The starting design was a 93-residue helical minibinder, modelled against an I66 family serine proteinase inhibitor from Streptomyces. All structures and binding effects here were computed rather than measured, and they may be mistaken.

Target sequence: MTTAAGTDRRTLLRTGVAGLAALAAGAVLTPSAQAADGDRELPMSPLTLWLRGAPAFVRDGLLFTDLIGDQRPEQWVLTAQPQHGPDTFTIELASRTGAGLVVPEDEGEPVGVRPLIVLPTYPPRFPPNELFRITPVDPGSRAYLVTSALTDGPPRHLARARVEDMSLRPKPVFARTGEAEPVEIRFA

Starting binder: SPEVRRILREIFRRFDALYDRLPRALAEYADDPLGRFLAERVSQFHDIMQRLKAAFRAGRSPSLEQILFAAARYLYKLEYIATYGLRQLRRAR

The binder's third helix supplied most of the interface. Its Y76 lay against target P31 and the Y122-P123-P124 loop, and its Y80 against target M44, T79 and A80. Binder R73 and K77 formed salt bridges with target E92, as did binder R87 and R91 with target E41. The first helix leaned on the target around L20 and A24, while the second reached target M44, V77 and T97.

The first mutant carried L68->M and A72->Y in the third helix and was predicted to underperform the incumbent, at this point the starting design. Both original side chains touched target L20. The methionine added target V17 and the tyrosine reached target L29, Y122 and P124, but binder L75 and Y76 lost their hold on Y122. The new ring may have displaced its neighbours, though the two substitutions were not tested separately.

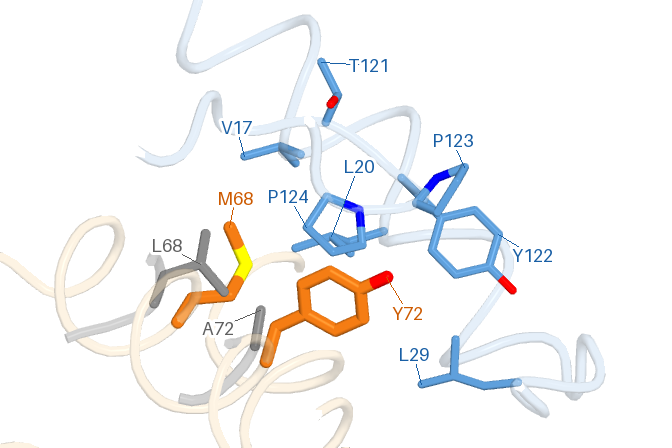
A72->Y and L68->M, with old side chains in gray, new ones in orange and target residues, including L20, L29 and Y122, in blue. In every panel, a dashed line is a polar contact in that particular model; the text goes by what most predictions agree on, which may be fewer bonds.

With E10->W and E79->M on the binder, predicted affinity decreased. The first-helix tryptophan kept target A24 and added L23, while binder R14 lost its hydrogen bond to the L23 backbone. In the third helix, methionine traded the glutamate's hydrogen bond to target Y122 for contact with T30 and P31. The added nonpolar surface apparently did not repay those bonds.

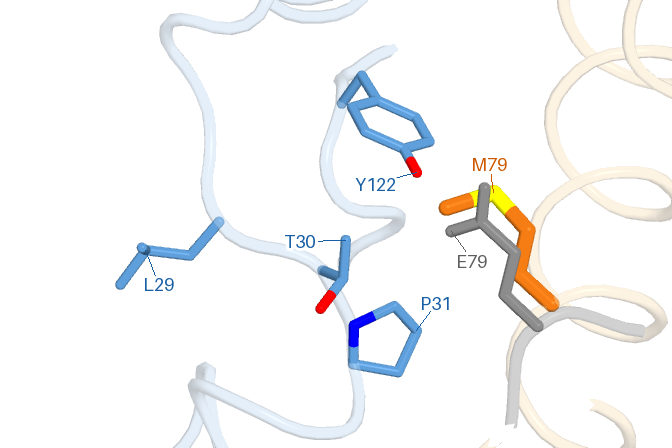
E79->M beside target T30, P31 and Y122.

The computed effect of L34->R and Y76->I was strongly detrimental. Binder L34, in the second helix, had rested on target M44, and binder Y76 on the proline-rich loop. The mutant could not be placed reliably, so any harm from a charge beside methionine or from the missing ring remained conjecture.

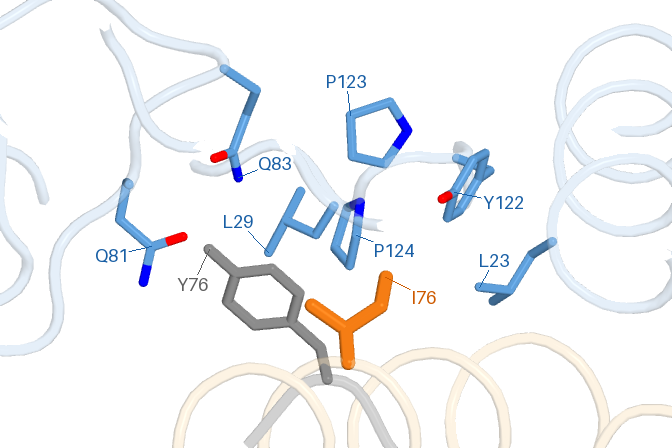
Y76->I near target Y122, P123 and P124.

Mutant E65->Q was predicted to behave much like the incumbent, which stayed in place. Neutralising this third-helix glutamate removed a salt bridge to target R9 and left it only grazing R9 and L13, suggesting that the charge pair contributed little.

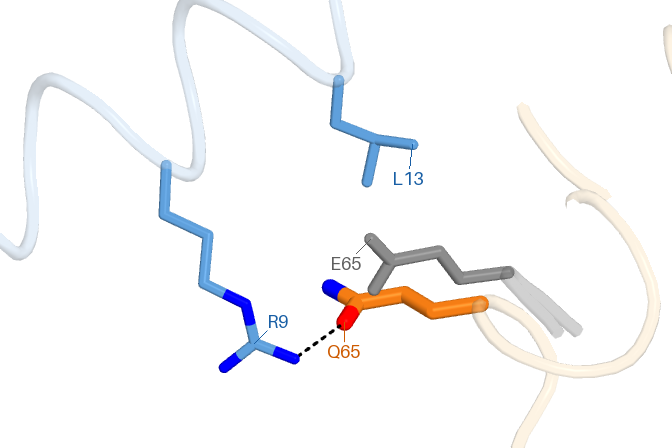
E65->Q with target R9 and L13.

The binder carrying Y76->Q alone fell far short of the incumbent in predicted binding. Glutamine kept target P124 but gave up P31, Y122 and P123, and the binder's R41 and F45 let go of target T97. Aromatic rings stack well against prolines, and this version of the binder seemed to depend on that fit.

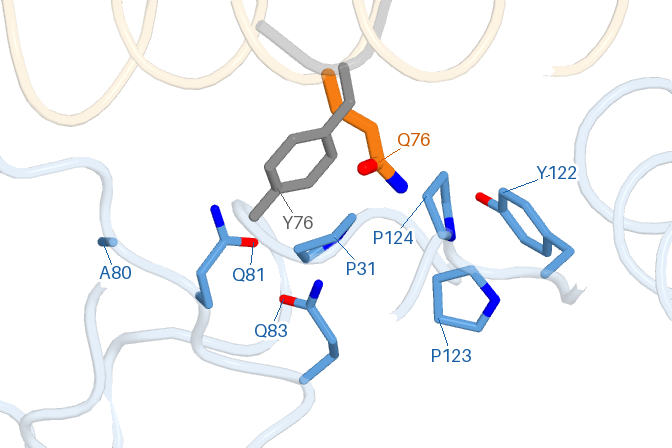
Y76->Q among target P31, Y122, P123 and P124.

With E3->K and R87->F, modelled affinity dropped. The first-helix lysine found target V17, where the glutamate had only brushed A21. Phenylalanine gave up the salt bridge to target E41 and found no lasting partner, which seems the likelier cause of the decline.

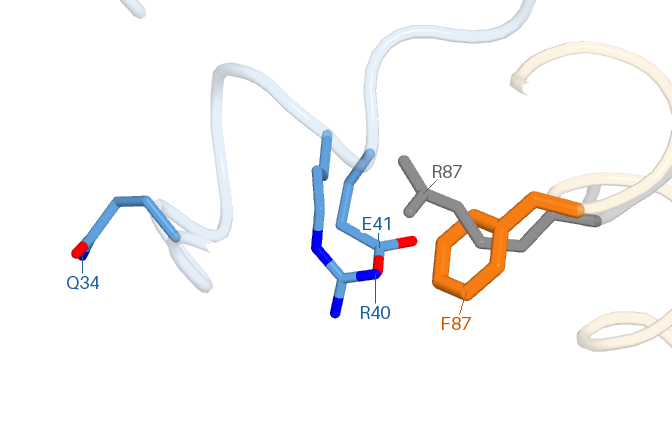
R87->F near target Q34, R40 and E41.

The effect of Y76->D on predicted binding was severely unfavorable, and no dependable bound structure emerged. A short, charged aspartate was presumably a poor substitute for a broad ring against target Y122, P123 and P124.

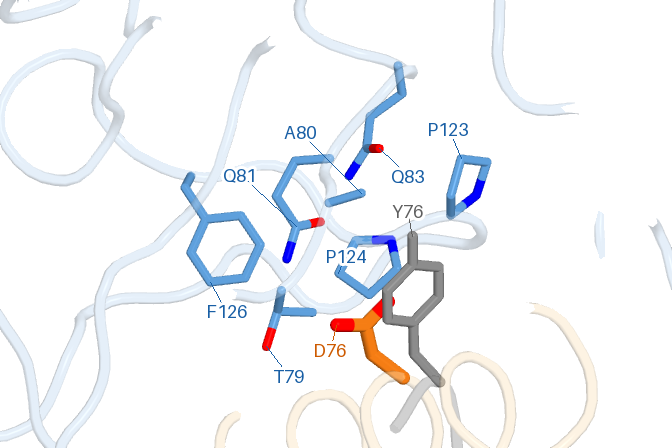
Y76->D with target A80, Q81, P123 and P124.

Mutant L34->V with G85->S behaved as a badly compromised binder in the prediction. Binder L34 had touched target M44, and G85, in the third helix, sat just at that residue's edge. Shortening one and enlarging the other may have spoiled the fit around the methionine, but there was no trustworthy pose to check.

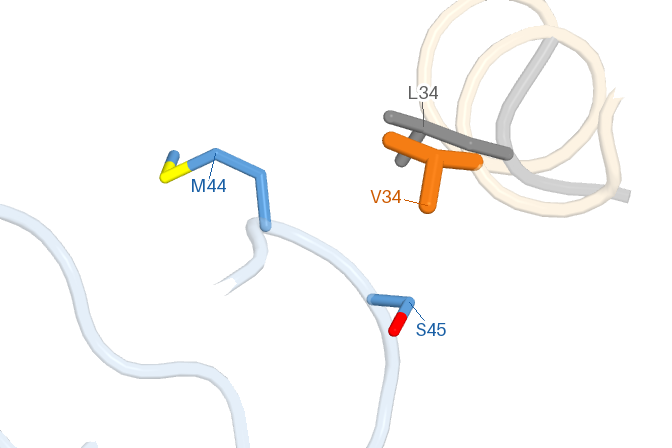
L34->V beside target M44 and S45.

Carrying E10->M and L38->V, the binder was expected to bind less well than the incumbent. Methionine touched target A24 just as glutamate had, while binder I7 slipped off it. In the second helix, valine lost the leucine's faint contact with target M44. These small shifts did not clearly explain the result.

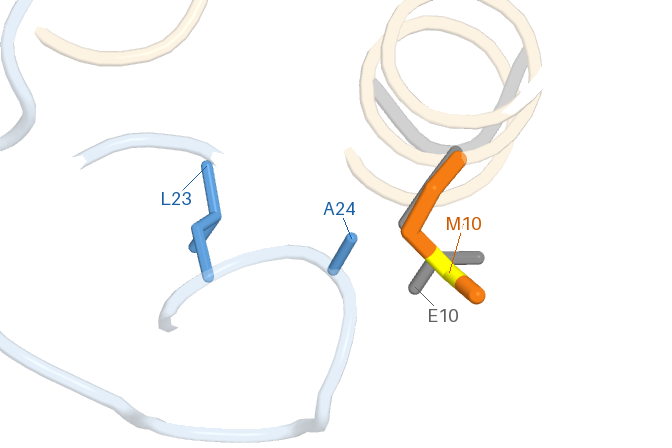
E10->M next to target L23 and A24.

With F69->A, predicted affinity rose sharply, and this mutant became the incumbent. The third-helix phenylalanine had touched target L13 and P120. Alanine sat against target V118 and P120, and binder L68 now reached P120 too. Removing the bulky ring plausibly let the helix settle closer to this loop, outweighing losses such as the hydrogen bond from binder R41 to target T97.

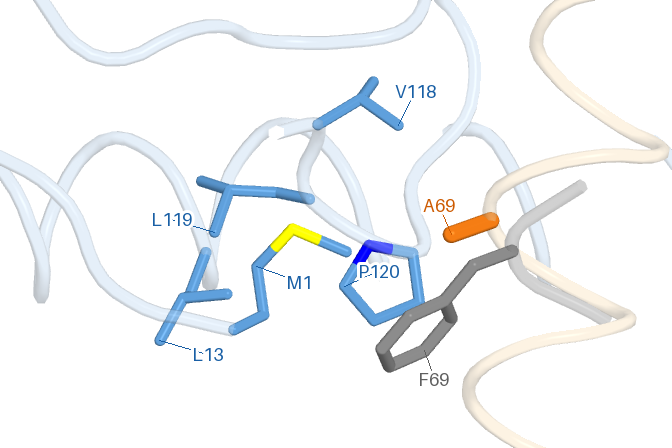
F69->A with target L13, V118 and P120.

The predicted effect of adding E65->M and Y84->S was favorable, and both were carried forward. In the incumbent, binder E65 had come to lie against target P120, and methionine kept that contact with a side chain better suited to a nonpolar ring. Further along the helix, serine surrendered the tyrosine's hydrogen bonds to the backbone of target S32 and A33, and only skimmed A36, E41 and M44. Either substitution, or both, could have produced the gain.

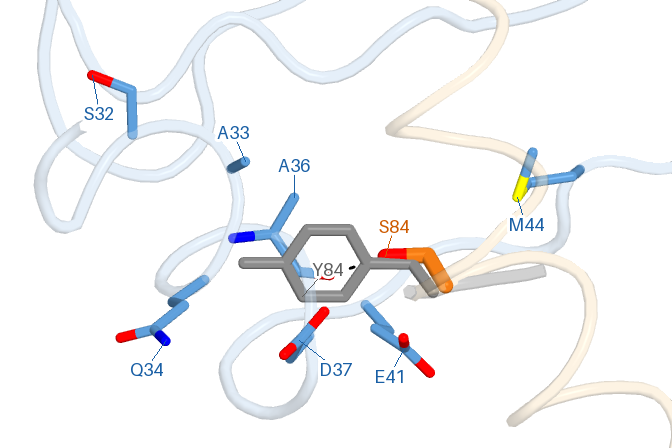
Y84->S near target S32, A33, A36, E41 and M44.

Mutant R41->Y with A69->K was modelled as a weaker binder than the new incumbent. The second-helix tyrosine settled on target V77 and T97, which arginine had hardly reached, and lysine touched target V118 as well as P120. However, binder I48 lost target T97, and binder Q44 shifted its hydrogen bond to that residue's backbone. Renewed bulk at binder position 69 may have undone the close fit.

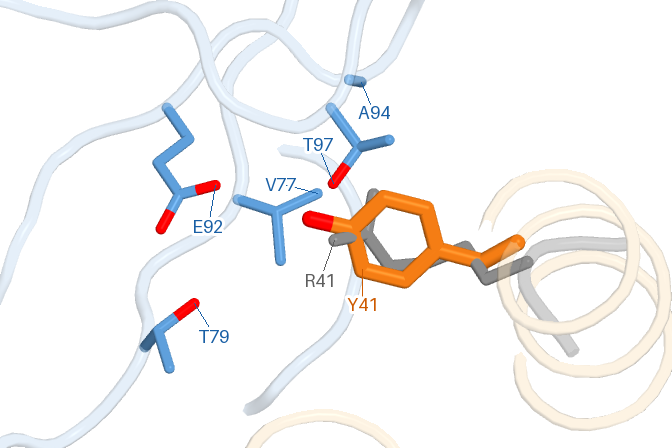
R41->Y among target V77, A94 and T97.

The binder carrying F45->H and A72->S matched the incumbent in predicted binding and was not adopted. Histidine kept the second-helix contact with target T97, and serine gained a hydrogen bond to the backbone of target T121, which alanine had only brushed. Binder Q44 and I48 lost their links to T97, perhaps cancelling any benefit.

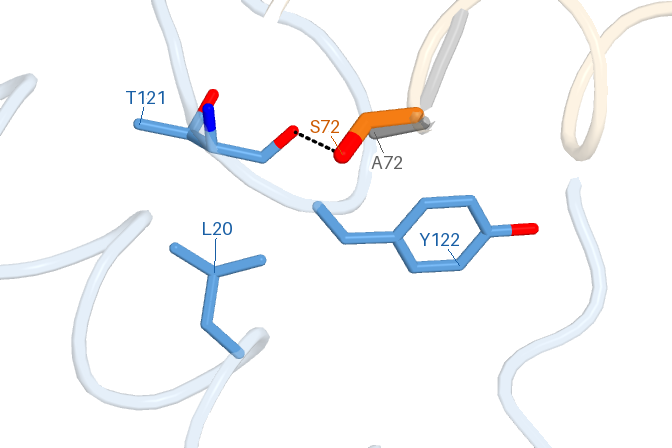
A72->S beside target L20, T121 and Y122.

With L75->Y and Y76->Q, computed affinity was about level with the incumbent, which was retained. The new tyrosine kept target Y122 but lost L23. Glutamine again held target P124 while losing Y122 and P123, but this time it hydrogen-bonded to target Q81 and Q83. Those bonds may explain why a previously costly substitution was tolerated, although it was unclear whether the neighbouring tyrosine or the inherited changes made them possible.

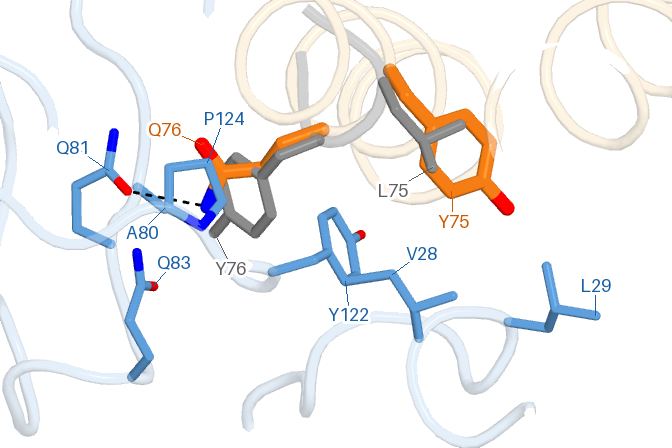
Y76->Q and L75->Y with target Q81, Q83, Y122 and P124.

The effect of L68->F on predicted binding was neutral, so the leucine stayed. Phenylalanine kept target P120 and exchanged L20 for T121, apparently an even trade.

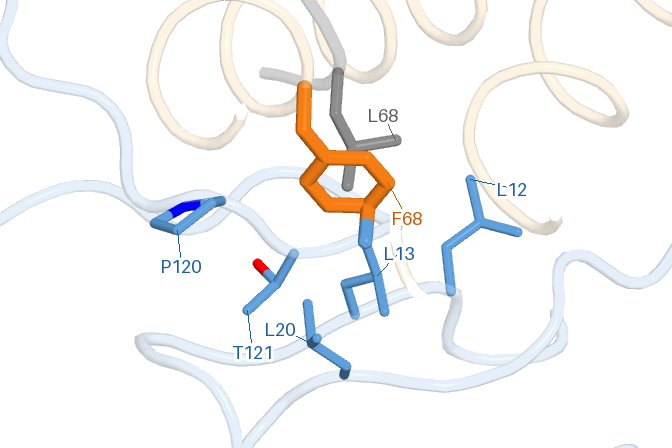
L68->F near target L20, P120 and T121.

The best design overall carried E65->M, F69->A and Y84->S, and it was predicted to bind far better than the start, with a confidently modelled interface.

Final binder: SPEVRRILREIFRRFDALYDRLPRALAEYADDPLGRFLAERVSQFHDIMQRLKAAFRAGRSPSLMQILAAAARYLYKLEYIATSGLRQLRRAR

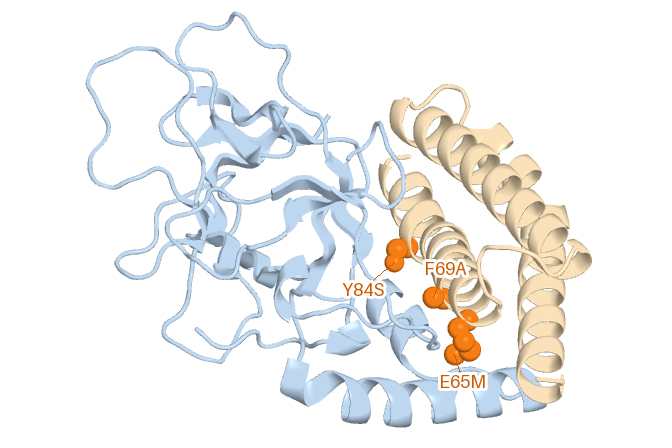
The final complex, with the target in pale blue, the binder in pale orange and the side chains from E65->M, F69->A and Y84->S as orange spheres.

For this target, the predictions favored a third helix lying close against the loop from target V118 to P124. The clearest preference was for a small side chain at binder position 69, facing target P120. Nonpolar neighbours suited the same spot, with methionine at 65 and either leucine or phenylalanine at 68. Tyrosine was the safest choice at binder 76, against the target's prolines, and glutamine was tolerated only in a setting where it found polar partners. Binder 84 could do without its ring, at least alongside M65.

Elsewhere, the favored design kept positive charges at binder 73 and 77 for target E92, and at binder 87 and 91 for the acidic patch around target E41. It surrounded target M44 with binder L34, Y80 and Q88, and offered binder E79 as a hydrogen-bond partner for target Y122. The predictions argued against bulk at binder 69 and aspartate at 76. Less certainly, since these changes came in pairs, they also argued against replacing binder L34, putting a large ring at 72, or trading the polar contacts of E79 and R87 for hydrophobic side chains.